Q: Which surface of the target does the binder cover? The target is a P27 family phage terminase small subunit from Bacillales, possibly a single domain of it: MDEKKIKALKNELLKRTNKKSKVHLEKVDRYINLVEIYYSLDDAIKDYGIMITTINGSQEFTKPNPAIAEKNKINSSLIALGKDLGLDVPMPLVGSNDSKSDLI

The starting binder is a nanobody, numbered sequentially along its chain: QVQLVESGGGLVQAGDSLTLSCAASGRTYAIFGRGWFRQHPGKEREFVASISTRDGSTYYADSVKGRFTISRDDVKNMVYLQMNSLKPEDTAVYYCAASVTLTGYRDPDNYLYWGQGTQVTVSS

Computed backbone of the complex, before any changes:
């Protein structure tokens, strides 16, 4: 987990929210938390391998690292939240006219 | 690597109480649940209790419900098992473990990190 890379990602996401919306800021925080979880699971896989040997009494059992399936679930959540944050479309140009709502 | 160390086991009499402790050290990333399992002589490990590190939800095996309480101290990275009203049937090696999954805290297959175990013996 690289703190500089995470911070740069958060800064890029904040640029996309062009407004002081607490809802969008909360979604950015959740997204960053999911990214941190994803790479924590990735580190667990790197440290322990993709297959885990468990000894139960005198028998050995080999099974997939449980972090693999969990990492896939987190990736699905990242894709969904990313669409909600607009990451699947080009970033709007700065200085576009009248993107502000007239709600008072 | 994550290291889990149990302590607090020993020999007690039926009806006594005992508190087990589990210290976690090392790289403790990707831990979303902490649990206790036990292994009776000649049998496979069975679930005892677990706690989610995300929301504090607790889970208990039916055989210990009402007698055992799991708790945590996130500052000290400790998990505790308070065992009250101990019975000879509770005699086992008790293992603490840490889950890498966000759900399924009763399933030993979701636990990647395991301690060495501590013996609890309850005499009649």
């Amino acid at each position: 987990m690289d703190e500089k890379k995470i911070k740069a990602l958060k800064n890029e996401l904040l640029k996309r929210t062009n407004k002081k919306s607490k809802v969008h800021l909360e979604k950015v925080d959740r997204y960053i938390n999911l990214v941190e979880i994803y790479y924590s699971l990735d580190d667990a896989i790197k440290d322990y391998g993709i297959m885990i040997t468990t000894i139960n009494g005198s028998q050995e059992f080999t099974k997939p690292n449980p972090a693999i399936a969990e990492k896939n679930k987190i990736n699905s959540s990242l894709i969904a939240l990313g669409k909600d944050l607009g990451l699947d479309v080009p970033m709007p140009l700065v200085g576009s006219n009248d993107s502000k709502s007239d709600l008072i | 690597q994550v290291q889990l160390v149990e302590s607090g086991g020993g020999l007690v009499q039926a009806g006594d109480s005992l508190t087990l402790s589990c210290a976690a050290s090392g790289r403790t990333y990707a831990i979303f649940g902490r649990g206790w399992f036990r292994q009776h002589p000649g049998k496979e490990r069975e679930f005892v209790a677990s706690i989610s590190t995300r929301d504090g939800s607790t889970y208990y095996a039916d055989s210990v419900k009402g007698r055992f309480t799991i708790s945590r101290d996130d500052v000290k990275n400790m998990v505790y098992l308070q065992m009250n009203s101990l019975k000879p049937e509770d005699t086992a090696v008790y293992y603490c473990a840490a889950s890498v999954t966000l759900t399924g805290y009763r399933d030993p297959d979701n636990y990647l990190y395991w301690g060495q175990g501590t013996q609890v013996t309850v005499s009649s």

A: It covers a mostly helical face. CDR1 lies along the target's I37 to D47, CDR3 reaches Y48, I52 and the stretch from K63 to E70, and the framework touches Y48 and N56. Every structure and outcome here is computed, not measured.

Q: Each step changes the best design so far, the parent. What does T101H in the binder's CDR3 do?

A: Predicted affinity is far lower. Threonine packs against the target's E70, whereas histidine leaves no reliable pose. The ring may be too bulky there.

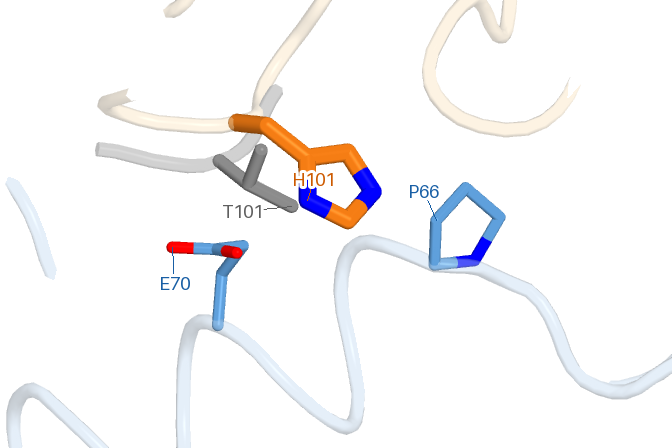
T101H beside the target's P66 and E70, with the old side chain gray, the new one orange and target residues blue. Here and below, any dashes link polar atoms that lie close in one sampled model; the text counts only contacts that most of the models share.

Q: What about Y29H in CDR1 with L102Y in CDR3?

A: The pair underperforms badly in silico. In the parent, Y29 lies against the target's S40, D43 and A44 and hydrogen-bonds to D47, while L102 contacts E70 through side chain and backbone. The variant cannot be placed with confidence, and neither replacement can be singled out.

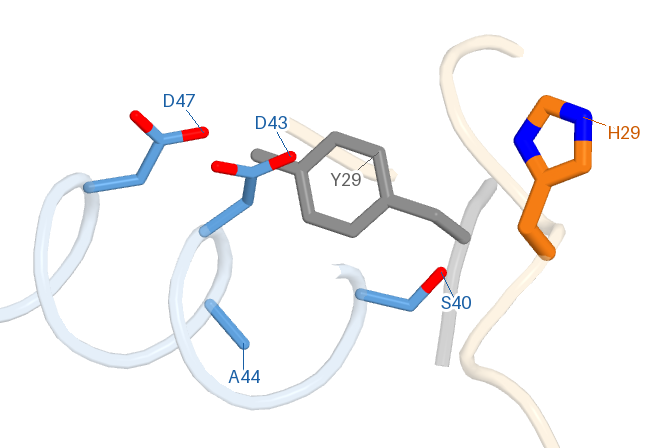
Y29H, overlaid on the parent's pose, near the target's S40, D43, A44 and D47.

Q: And V100L in CDR3?

A: Computed binding goes down sharply. Valine rests on the target's P66 and A67, and with leucine the pose becomes uncertain. The site probably has little room for a longer side chain.

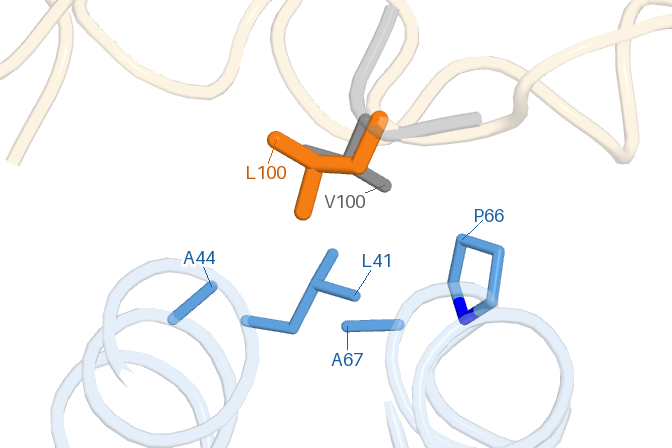
V100L with the target's L41, A44, P66 and A67.

Q: How does R54S in CDR2 fare?

A: Predicted affinity is essentially unchanged, and the parent stays. Arginine only grazes the target's N33 and I37, and serine makes no lasting contact, so this position seems to contribute little.

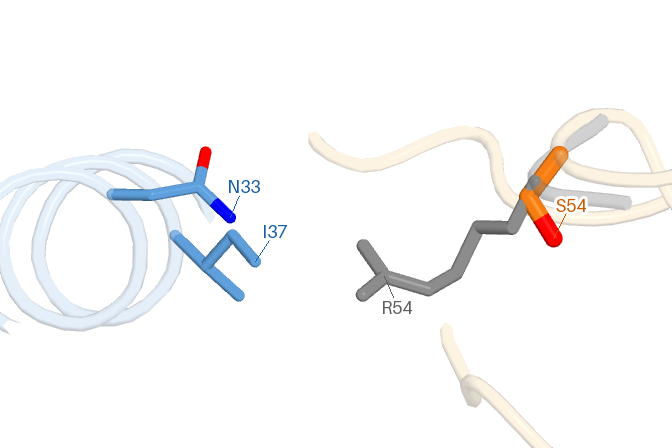
R54S near the target's N33 and I37.

Q: What happens with L112Y in CDR3?

A: It is a much poorer predicted binder. Leucine nestles among the target's Y48, I52, N65 and P66, while tyrosine yields no dependable pose. A rigid ring may not fit this largely nonpolar hollow.

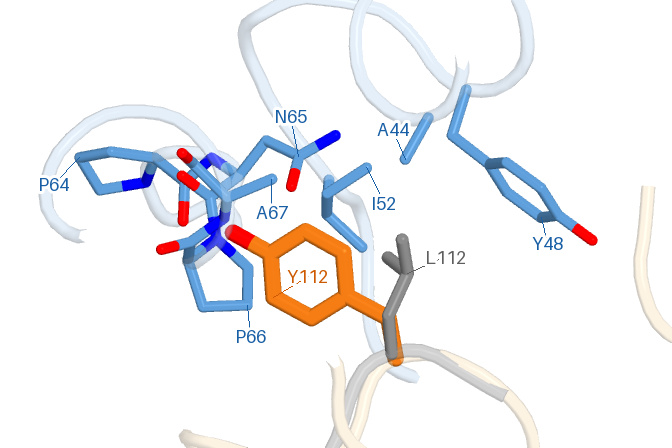
L112Y, overlaid on the parent's pose, among target residues including Y48, I52, N65 and P66.

Q: And L112W?

A: That is also computed to be strongly unfavorable. Leucine's packing in the same hollow again gives way to an uncertain pose. Tryptophan is very hydrophobic, which suggests that the trouble is size or shape.

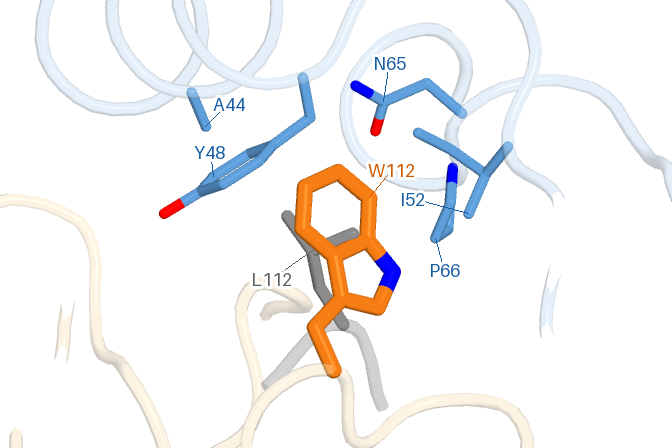
L112W with the target's A44, Y48, I52, N65 and P66.

Q: What does Y29N do?

A: It outperforms the parent in silico and takes its place. Asparagine keeps the contact with the target's S40 but gives up tyrosine's contacts with D43, A44 and D47. Meanwhile the binder's R27 gains packing on D43, L112 on A44, and Y113 a hydrogen bond to D47. The smaller residue may let these others settle against the helix.

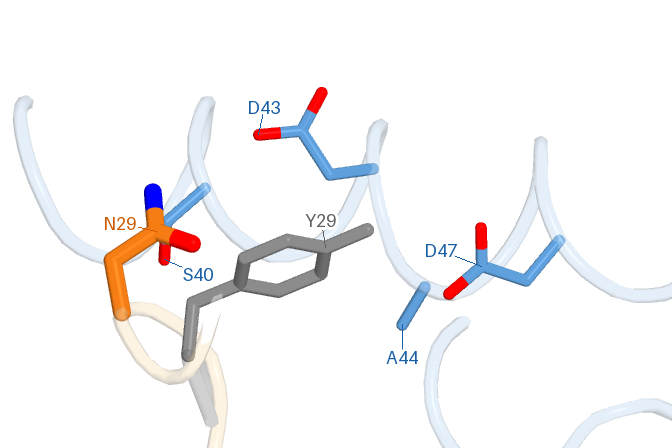
Y29N beside the target's S40, D43, A44 and D47.

Q: With N29 in place, what about L102F?

A: Predicted affinity is lower. Phenylalanine retains leucine's packing on the target's E70 and I74 and the backbone hydrogen bond to E70. It also reaches I37, and the binder's N29 gains a hydrogen bond to S40. These contacts do not explain the decline.

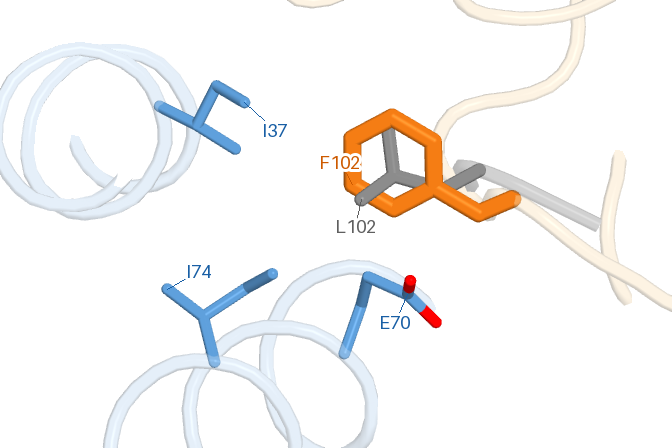
L102F with the target's I37, E70 and I74.

Q: How about R54M together with N110L in CDR3?

A: Computed binding drops steeply, and no trustworthy pose remains. In the parent, R54 only brushes the target's N33 and I37, and N110 brushes P66. Such light contacts do not account for the loss, nor can it be assigned to one replacement.

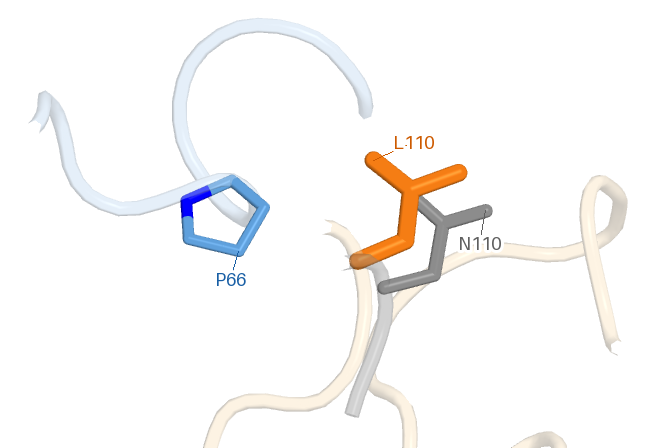
N110L near the target's P66.

Q: And L102H?

A: This one underperforms by a wide margin in silico. Histidine hydrogen-bonds to the target's E70 but loses leucine's backbone bond and its packing on E70 and I74. Elsewhere, the binder's Q1, N29 and F32 gain contacts while R27, T101 and L112 lose some. Since phenylalanine also falls short, the site seems to prefer a flexible aliphatic side chain to a ring, especially a polar one.

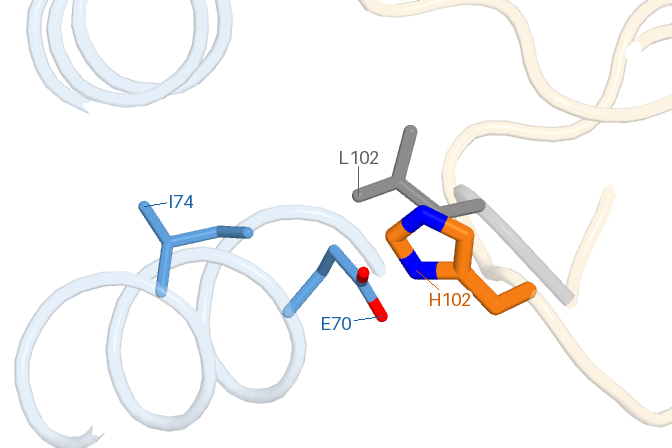
L102H with the target's E70 and I74.

Q: What does N110Y do on its own?

A: It is computed to be highly unfavorable. Both asparagine and tyrosine scarcely meet the target's P66, so the contacts offer no explanation. Asparagine might help hold CDR3 in shape.

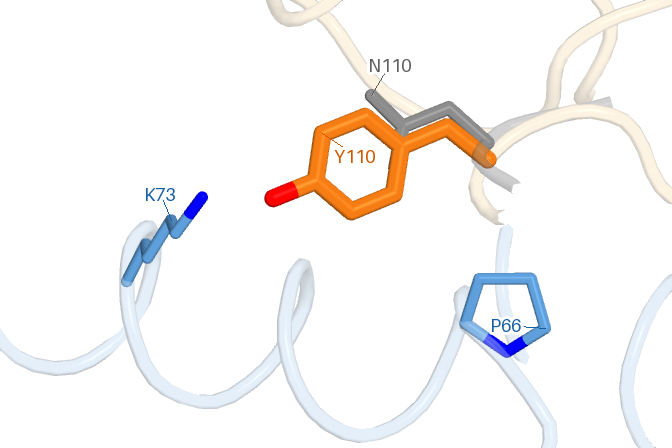
N110Y near the target's P66 and K73.

Q: What about A30Y in CDR1?

A: Computed binding goes up, and this becomes the parent. Alanine touches the target's S40 and L41, whereas tyrosine lies across D43, A44, D47 and Y48 and hydrogen-bonds to D47. The binder's Q1 and V2 gain contacts at D47 and Y48, though L112 loses A44 and N65, and Y113 loses its bond to D47. Tyrosine plausibly suits this patch by offering both a flat packing surface and a donor for a carboxylate.

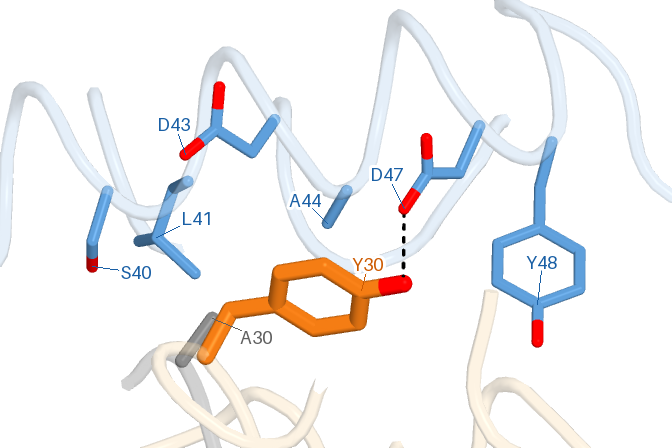
A30Y with the target's S40, L41, D43, A44, D47 and Y48.

Q: With N29 and Y30 carried forward, how does R27N in CDR1 fare?

A: It is a poorer predicted binder. In this parent, arginine packs on the target's D43 and forms salt bridges with D43 and D47, but the short, neutral asparagine hardly reaches D43. The binder's Q1 and V2 also lose contacts, while Y30, E44 and L112 gain some. Losing a positive charge beside the acidic patch is the likely cost.

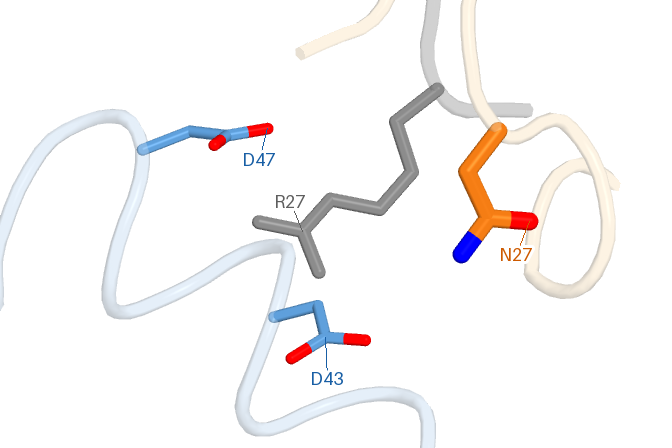
R27N beside the target's D43 and D47.

Q: And Y113P in CDR3?

A: Computed binding stays about level, so the parent is kept. Proline packs on the target's Y48, as tyrosine does, suggesting that this contact needs no aromatic ring.

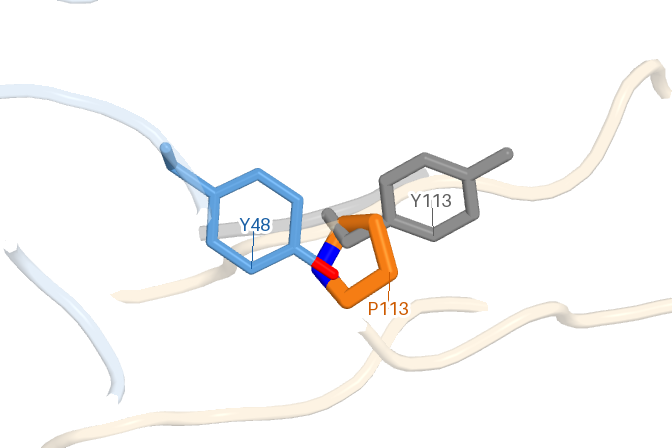
Y113P beside the target's Y48.

Q: What happens with T101N?

A: Predicted affinity is lower. Asparagine keeps threonine's packing on the target's E70 and adds a hydrogen bond to it, so the contacts leave the result unexplained. Taken with histidine, it suggests that threonine's compact, branched shape matters.

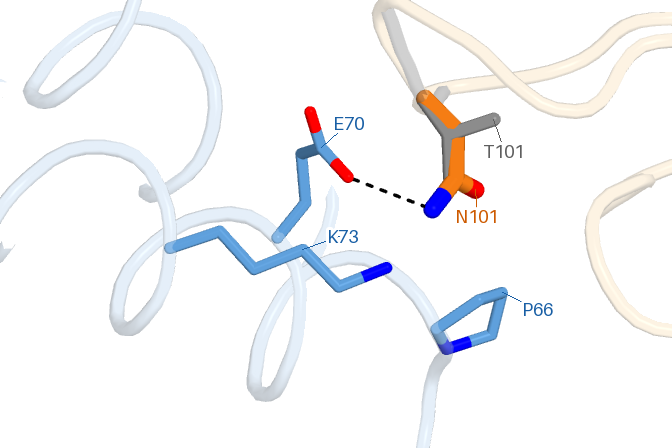
T101N with the target's P66, E70 and K73.

Q: How about Y113W?

A: It underperforms in silico. Tryptophan still packs on the target's Y48 and adds a hydrogen bond to it. However, the binder's Q1 loses contacts with D47, N29 switches its hydrogen bond from D43 to S40, and Y30 picks up S40. The larger ring may nudge the binder away from its hold on the acidic patch.

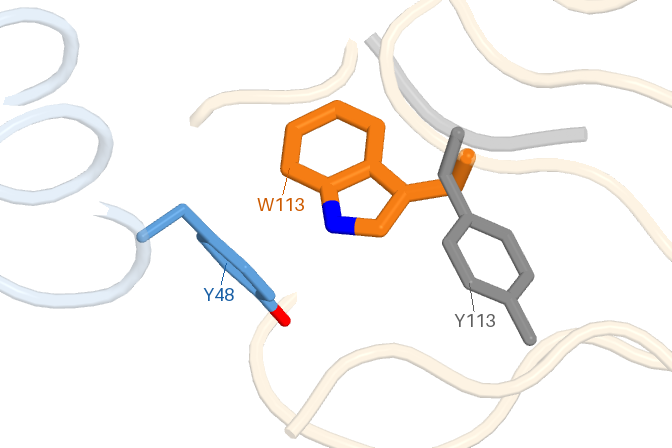
Y113W beside the target's Y48.

Q: What about L112I with Y113K?

A: Together they make a better predicted binder, which becomes the parent. Isoleucine keeps leucine's packing on the target's Y48 and I52 but not on P66, and lysine packs on Y48 as tyrosine does. The contacts do not explain the gain. A positive charge near the acidic helix could help, but K113 shows no salt bridge, and neither replacement can be credited alone.

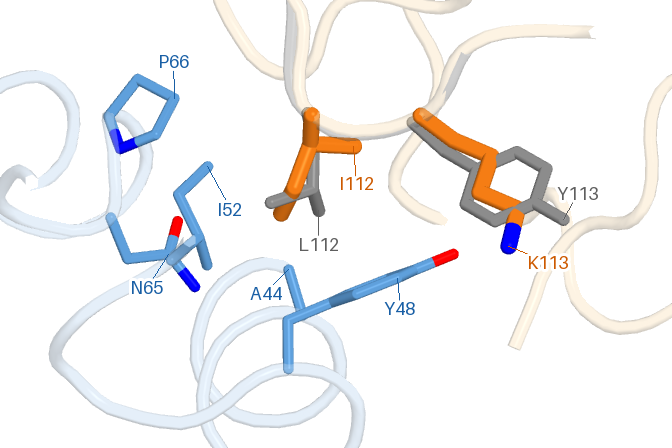
L112I and Y113K with the target's A44, Y48, I52, N65 and P66.

Q: And V100I on that parent?

A: Computed binding goes down. Isoleucine keeps valine's contacts with the target's P66 and A67 and also reaches L41. As with leucine, the extra carbon may crowd a site that valine already fills.

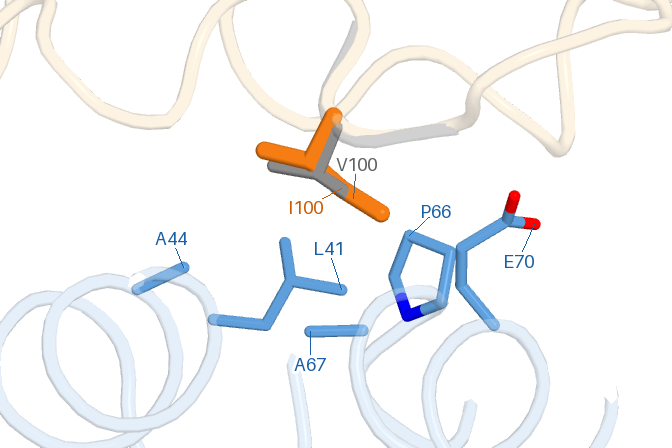
V100I with the target's L41, A44, P66, A67 and E70.

Q: Which design is best overall?

A: The one carrying Y29N, A30Y, L112I and Y113K. Its predicted affinity is far higher than the start's, and its interface is modelled with confidence. Its sequence is: QVQLVESGGGLVQAGDSLTLSCAASGRTNYIFGRGWFRQHPGKEREFVASISTRDGSTYYADSVKGRFTISRDDVKNMVYLQMNSLKPEDTAVYYCAASVTLTGYRDPDNYIKWGQGTQVTVSS

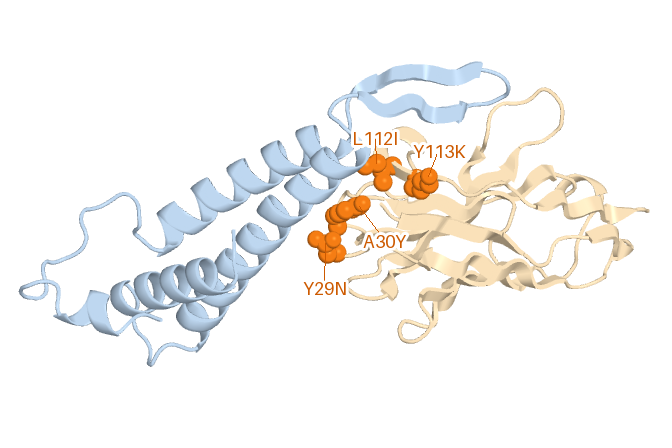
The whole final complex, with the target pale blue, the binder pale orange and side chains that differ from the start as orange spheres.

Q: What does this target want from a binder?

A: At the target's acidic D43 and D47, the predictions favor a positive charge and hydrogen-bond donors from CDR1: arginine at 27 for salt bridges, a small asparagine at 29, and tyrosine at 30, which also covers A44 and Y48. The binder's Q1 and V2 add contacts around D47 and Y48, and F32 rests on I37.

In CDR3 they favor modestly sized side chains: valine at 100 on the target's P66 and A67, threonine at 101 on E70, and leucine at 102 against I37, E70 and I74. Position 112 suits an aliphatic residue against Y48 and I52, with isoleucine favored in combination with lysine at 113. The binder's D109 keeps a salt bridge to the target's K63, though no step tests it.

The predictions argue against aromatic rings at binder positions 101, 102 and 112, asparagine at 27 or 101, anything larger than valine at 100, and tryptophan at 113. N110 is best left in place despite its faint contact. Added contacts often accompany lower computed binding here, so fit appears to matter more than an extra hydrogen bond or patch of packing.